The surface this nanobody covers on its target, a YbjN domain-containing protein, is mostly beta strand, bordered by loops and a little helix. It mixes aromatic and aliphatic side chains with acidic residues and arginines, so both shape and polarity come into play.

The target sequence is: MSRSTSSEAIERGWDEPWYRIRSEGFEASFLPSDGEDLDEVCNVDVFVTMEDGSRWTATVFTVTEVERLMKLWAGTDEALGGRYFWVSDGLIVRDPGIDNMTAVITGLIENGEFSEVFQRVTNH

The starting nanobody is: QLQLVESGGGLVQAGGSMRLSCAASGSIAGYVMGWHRQAPGKQRELVAAISGWNTYYDDSVKGRFTISRDNTKNTVYLQMNSLKVEDTAVYYCARYDDFDDSKRYWGQGTQVTVSS

Computed backbone of the complex, before any changes:
Amino acid sequence: MSRSTSSEAIERGWDEPWYRIRSEGFEASFLPSDGEDLDEVCNVDVFVTMEDGSRWTATVFTVTEVERLMKLWAGTDEALGGRYFWVSDGLIVRDPGIDNMTAVITGLIENGEFSEVFQRVTNH
Amino acid sequence: QLQLVESGGGLVQAGGSMRLSCAASGSIAGYVMGWHRQAPGKQRELVAAISGWNTYYDDSVKGRFTISRDNTKNTVYLQMNSLKVEDTAVYYCARYDDFDDSKRYWGQGTQVTVSS
């Protein structure tokens, strides 16, 4: 049984500063933070081009990263000292990593939820 | 149309610090911004980039340089600490198009010279 016979259409690689993954039906471009292992990415801006050419964006956080940020803000004026967390184009996932986040994007598309979660970029 | 103007470069001794600024003539909010540098006889290379939530650094500057932004002033900064002679270059500010690299805007550059 060969991995090459599955419905895998993923191309992936660095196009710095972007890490890009081409999946069936979309391409995701990630801007990982400073020196993160791709398997441990927990806070990342994501840009998605759909097959129809539409462009979408979100910032993806893990639950642990949200908690870390809220605690970090406790000594500042940010979000009333971290009493809340809100971003208009934010998506919270349980587990870290670019592969997990790509799988979540795939699932959102399959469930018909993608356009409610990601924000459409209207331009040009 | 968009203009980016770098400032803050000059001569600094090795081990010293310097802060570069990049003033944009229009909004930078929602865009990825970056700093590149070009040493004599070398290709322009990415130094650092910043989005709304994330930063990226080339391995050669990690831990020494910090990119930041002030969207209310449409300005991007590069704080450079522990400077080395190898950091000598013209530093360029860029505004990226997240989907089309051909639409990237560049500044005119500012010279940084690190003397031993």

Each round below compares a variant with the parent sequence, meaning the best design up to that point. All structures and outcomes here are computed, not measured. Numbering runs sequentially along each chain and follows no antibody scheme.

Round 1 is G52H in CDR2, and relative to the parent sequence, predicted binding is about unchanged. Glycine only grazes target D45, and histidine does no more. Nearby, binder W53 and N54 lose hydrogen bonds to D45, and N54 comes away from target V44. The contacts don't explain why those losses cost so little. Glycine stays.

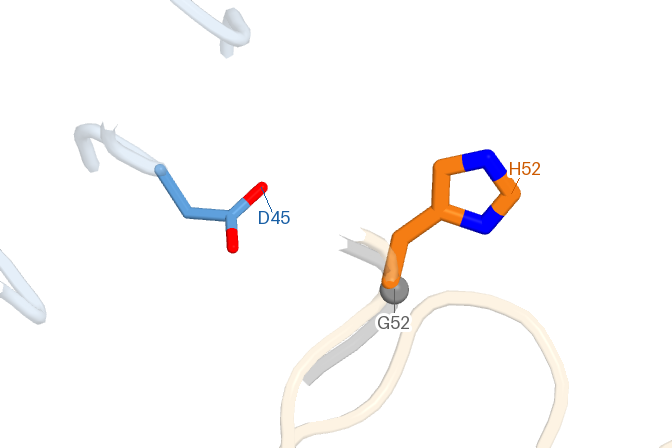
G52H beside target D45, with the old side chain in gray, the new one in orange and the target in blue. Throughout, dashed lines are the polar contacts of just the one model drawn; the text follows the consensus of the predictions, so the two can differ.

Round 2 tries Y56K, also in CDR2, and the predicted affinity is essentially unaltered. Tyrosine rests against target P17, whereas lysine forms a salt bridge with target D34. Binder R104 gains a hydrogen bond to the backbone of target E16, but binder D58 now sits near the like-charged D34. The gains and losses plausibly cancel, and the edit is not kept.

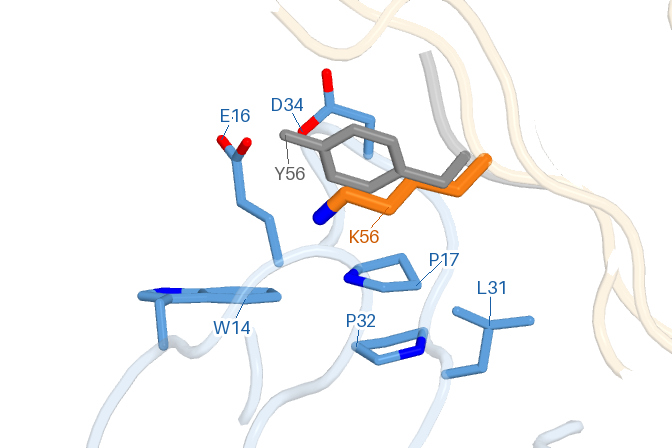
Y56K with target E16, P17, D34 and their neighbors.

With Y57P in place in round 3, the binder is predicted to underperform the parent sequence. This CDR2 tyrosine has only marginal contact with target D34, and the variant yields no reliable pose to inspect. Proline restricts the backbone and removes its amide hydrogen, so it may disturb the stretch where binder T55 pairs with the backbone of D34.

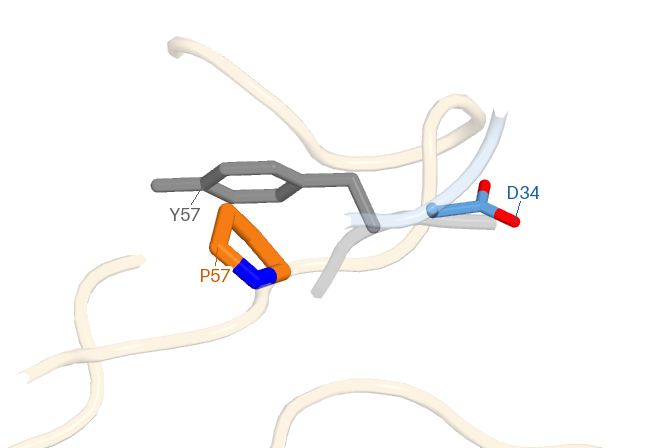
Y57P next to target D34.

In round 4, V32F in CDR1 makes the modelled binder less sticky toward the target. Valine nestles against target W18, L31 and F47, while the phenylalanine variant cannot be placed with confidence. An aromatic ring suits such a hydrophobic patch chemically, so the likely trouble is a lack of room.

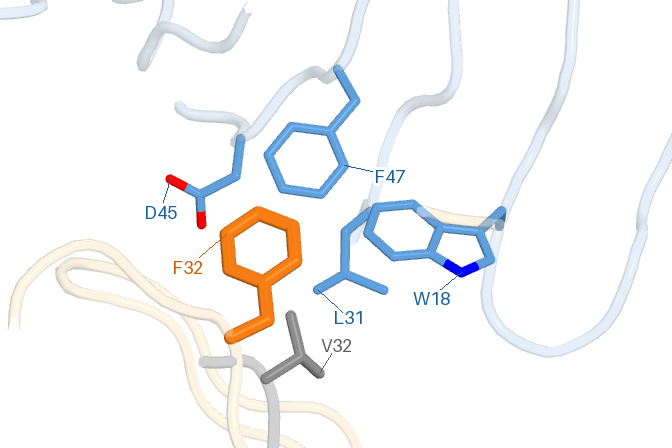
V32F among target W18, L31, D45 and F47.

Round 5 evaluates S51R in CDR2, and the computed call on binding is unfavorable. Serine hydrogen bonds to target D45. Arginine could in principle form a salt bridge there, but no trustworthy pose emerges. A site that serine can reach across is probably too cramped for so long a side chain.

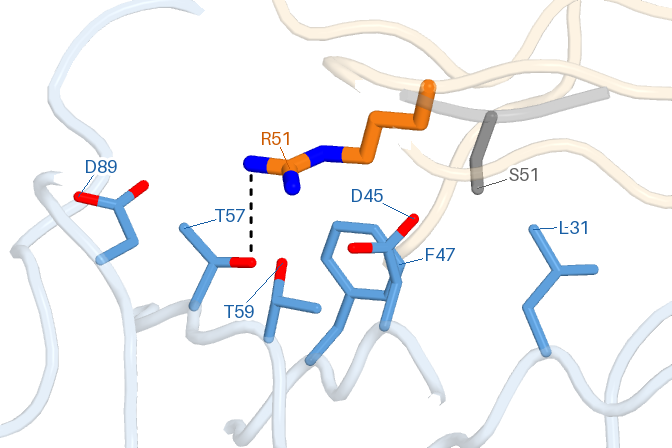
S51R with target D45, F47, D89 and nearby residues.

Round 6 brings N54V, which one would expect from the prediction to bind more weakly than the parent sequence. This CDR2 asparagine lies against target L31 and V44, and hydrogen bonds to target S33 and N43 and to the backbone of N43 and D45. The variant's pose is uncertain, but a valine side chain can make none of those hydrogen bonds, which is a reasonable explanation. The starting design remains the parent.

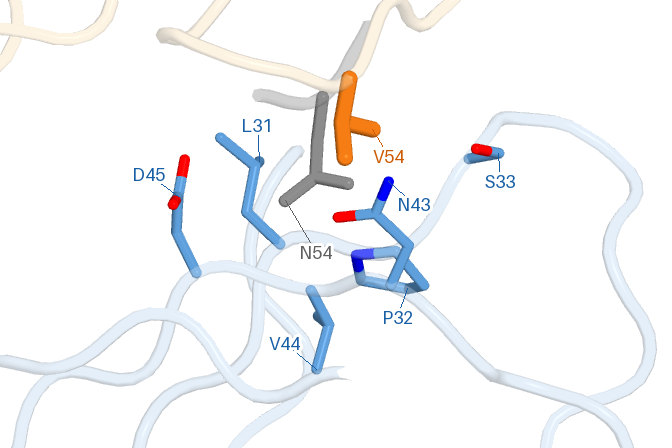
N54V surrounded by target L31, S33, N43, V44 and D45.

Round 7 combines S51A in CDR2 with R95Q in CDR3, and predicted binding improves on the parent sequence. Alanine gives up the serine hydrogen bond and simply sits against target D45. Binder N54 trades its bond to the D45 backbone for one to the side chain, and the backbone of binder Y57 gains a bond to target D34. Neither residue at position 95 holds a steady target contact. A compact residue at 51 may help CDR2 settle, but the effects of the two edits cannot be separated. Both are carried forward.

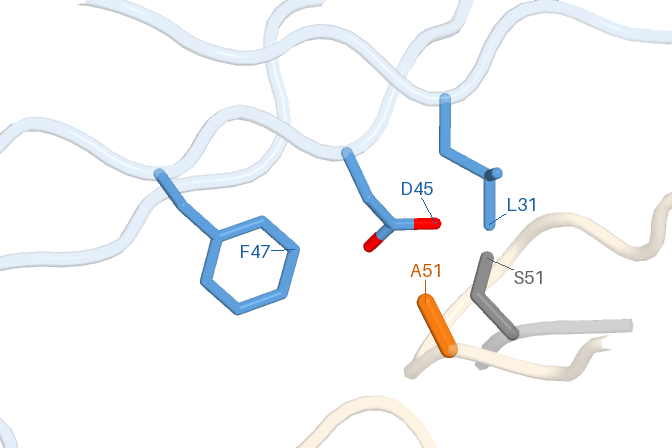
S51A alongside target L31, D45 and F47.

For G52N in round 8, the predicted affinity stays in the same class. Asparagine brushes target D45, as glycine does, and also skims target D89. Its amide finds no firm hydrogen-bonding partner on the target, which may be why it adds nothing. The parent keeps G52.

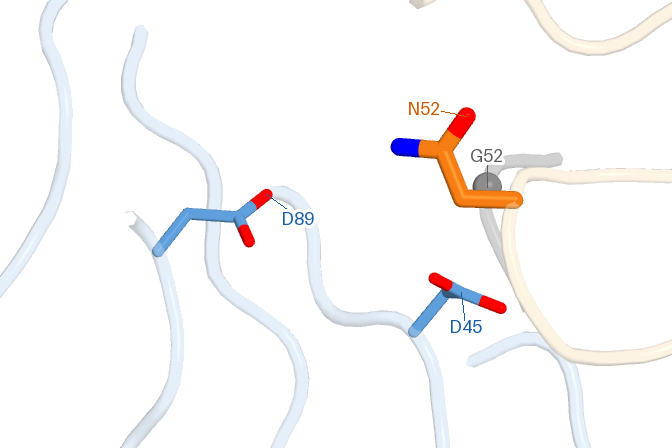
G52N near target D45 and D89.

With Y105L at the end of CDR3, the round 9 binder appears to match the parent sequence in computed binding. Neither tyrosine nor leucine engages the target consistently, so the interface seems indifferent to this swap. Tyrosine is retained.

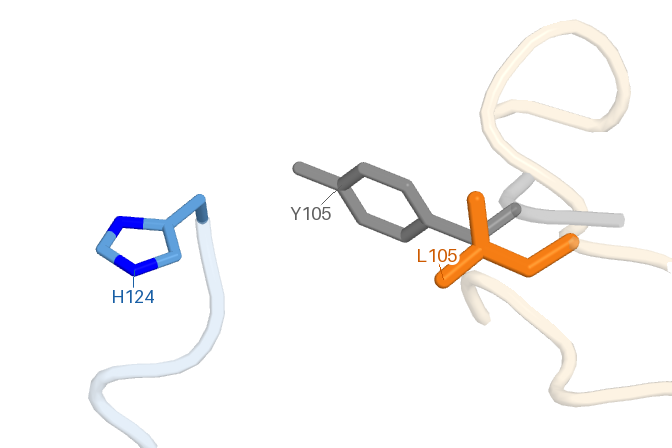
Y105L shown with target H124.

In round 10, G52L leaves the modelled binder about as sticky as before. Where glycine hardly meets target D45, leucine reaches target F47 and T57. Meanwhile, binder Y56 shifts from target E16 and P17 to L31 and P32, and binder N54 loses its hydrogen bond to target S33. The rearrangement may offset the added packing, and the edit is dropped.

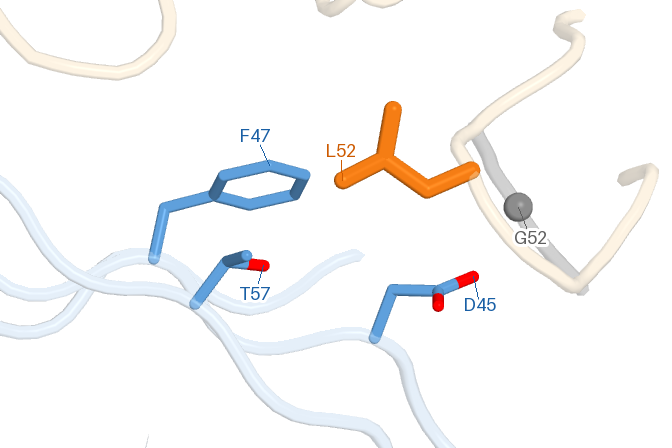
G52L with target D45, F47 and T57.

Round 11 tests W53R and Y57K together in CDR2, and the predicted effect on binding is unfavorable. Tryptophan lies across target T59, F61 and V87. Arginine keeps the backbone bond to target D45, hydrogen bonds to T59 and forms a salt bridge with target D89, but loses F61. Lysine at 57 loses the backbone bond to target D34.

Elsewhere, binder R104 picks up target D15 and E16, while binder N54 lets go of target S33 and binder Y56 moves from target P17 to D34. Charged groups pay a price for shedding water, so the new salt bridges may not repay the lost aromatic packing. Either edit could be responsible, and neither is kept.

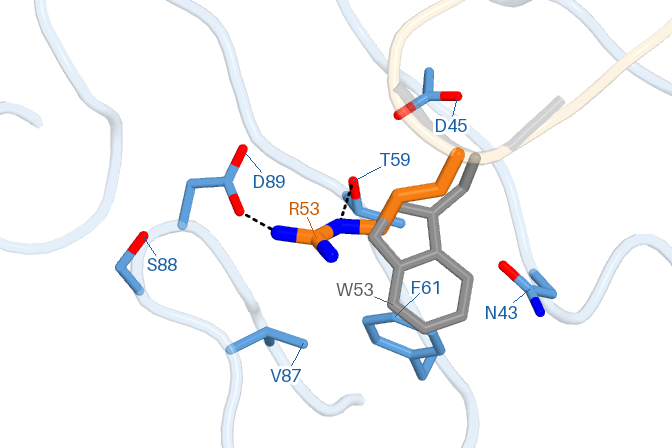
W53R among target D45, T59, F61, V87 and D89.

Round 12 puts D98P into CDR3, and the variant is expected to bind about as tightly as the parent sequence. Aspartate and proline both lean on target W18 and F47, and both hydrogen bond through the backbone to target R20. Those contacts apparently need no carboxylate. Binder F99 exchanges target T49 for V121, and binder Y57 loses its bond to target D34. The parent is unchanged.

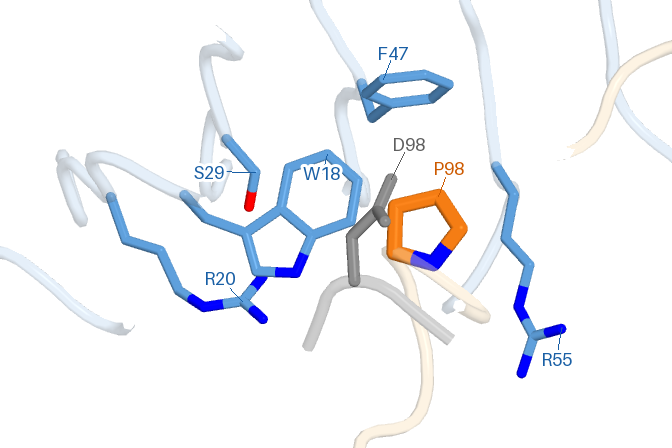
D98P with target W18, R20, S29, F47 and R55.

Round 13 is Q95H, and predicted binding holds level with the parent sequence. Histidine, like glutamine, makes no lasting contact with the target from the base of CDR3. Binder F99 slips off target V48 at no evident cost, and glutamine stays.

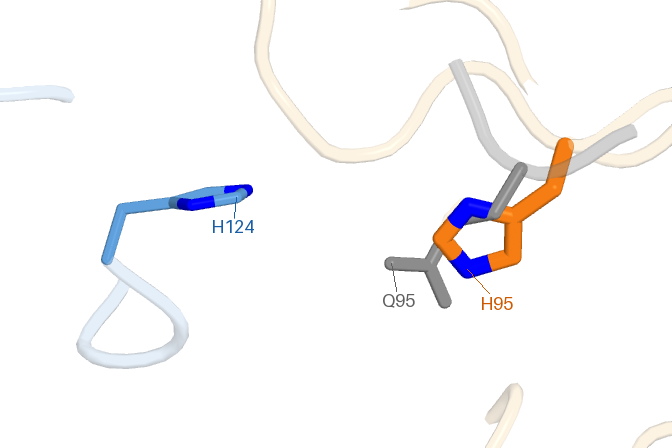
Q95H shown with target H124.

For V32A in round 14, the predicted affinity is improved. Alanine keeps valine's contacts with target W18 and F47, and binder N54 gains packing against target L31. Taken with the poorer showing of phenylalanine, this suggests that a smaller side chain lets CDR1 sit more comfortably on the target's rings. V32A joins the parent sequence.

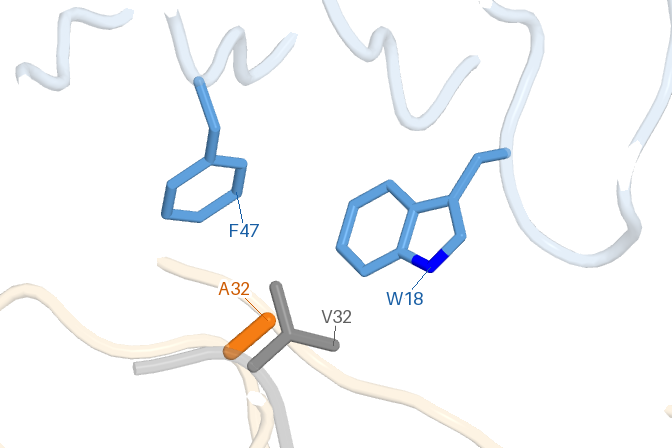
V32A facing target W18 and F47.

With D98G in place in round 15, the binder is predicted to outbind the parent sequence. In the current parent, aspartate makes only glancing contact with target R55, whereas glycine hydrogen bonds through its backbone to target R20. Proline also removes the charge but brings no gain, albeit in an earlier parent, so glycine's flexibility or small size is the likelier benefit. The edit is carried forward.

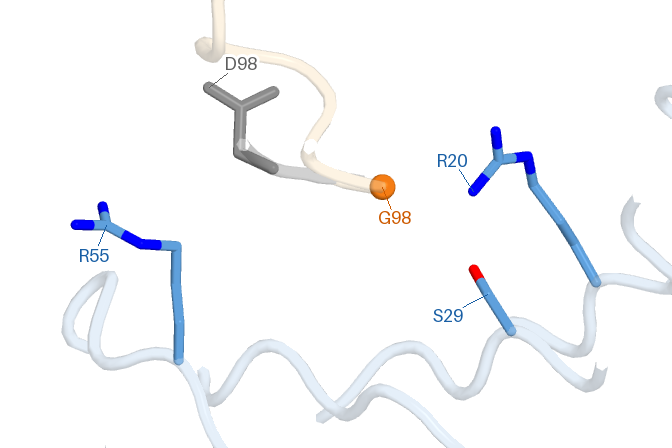
D98G near target R20, S29 and R55.

In round 16, F99A in CDR3 renders the modelled binder stickier toward the target. In the parent, phenylalanine rests on target T49. Alanine instead sits against target W18 and F47 and takes over the backbone bond to target R20 from binder G98. Binder D101 gains a hydrogen bond to W18, while binder N54 loses one to target N43. Removing the ring seems to let the loop reseat on the aromatic patch, and the edit is kept.

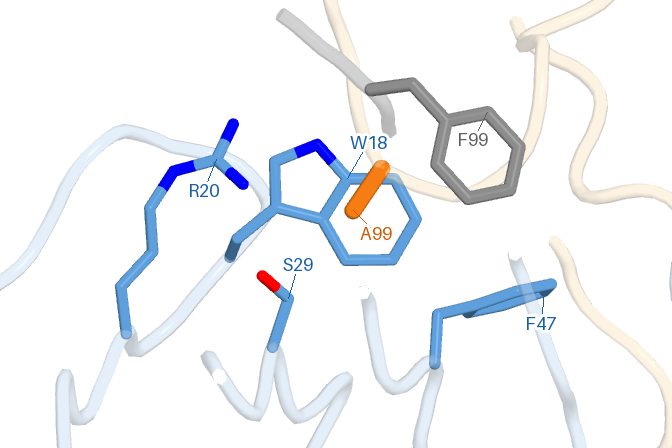
F99A with target W18, R20, S29 and F47, the old binder laid onto the new pose.

Round 17 tries A99Y, which is expected to bind more weakly than the parent sequence. Tyrosine gives up alanine's contacts with target W18, F47 and R20 and lies against target E27. The backbone of binder G98 bonds to target R20 and S29, but binder D101 loses target W18 and binder N54 loses target L31. Like phenylalanine, tyrosine is probably too large for the spot alanine occupies, so A99 stays.

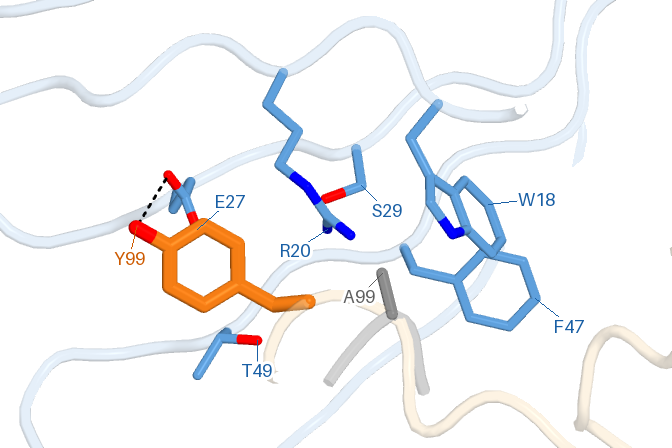
A99Y with target W18, R20, E27, F47 and their neighbors.

The best design overall is the round 16 variant, which carries V32A, S51A, R95Q, D98G and F99A. It ranks far above the start in predicted binding, and its interface is modelled with confidence.

Its sequence is: QLQLVESGGGLVQAGGSMRLSCAASGSIAGYAMGWHRQAPGKQRELVAAIAGWNTYYDDSVKGRFTISRDNTKNTVYLQMNSLKVEDTAVYYCAQYDGADDSKRYWGQGTQVTVSS

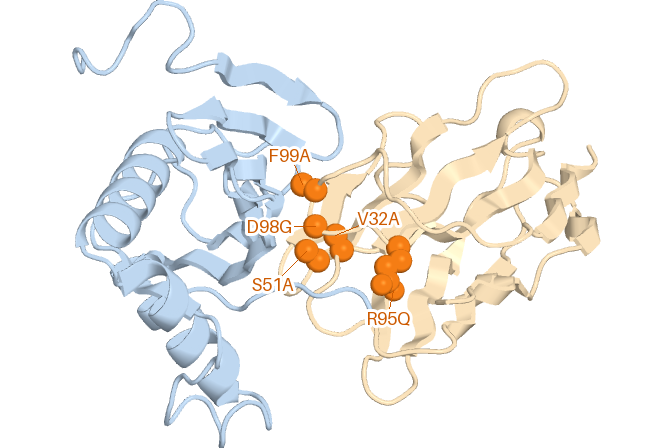
The whole final complex, with the target in pale blue, the binder in pale orange and the side chains that differ from the start as orange spheres.

For a binder to this surface, the predictions favor small side chains opposite target W18 and F47. That means alanine at binder positions 32 and 99, with glycine at 98 and the CDR3 backbone within reach of target R20. Alanine at 51, against target D45 and F47, fits the same pattern, although its evidence comes from a paired edit. Around this patch, the final model has salt bridges from binder D97 to target R55 and from binder D101 to target R20, with binder Y31 against target V121. No round tests those positions directly.

In CDR2, the predictions favor keeping asparagine at 54 for its hydrogen bonds around target N43 and D45. They also support, again from a paired edit, tryptophan at 53, which in the final model covers target T59, F61, L69, W73 and V87. Binder positions 52, 56, 95 and 105 tolerate the single edits tried without gaining from them. What the predictions disfavor is a bulky residue at 32, 51 or 99, valine at 54, proline at 57, and the combined swap of the aromatics at 53 and 57 for positive charges.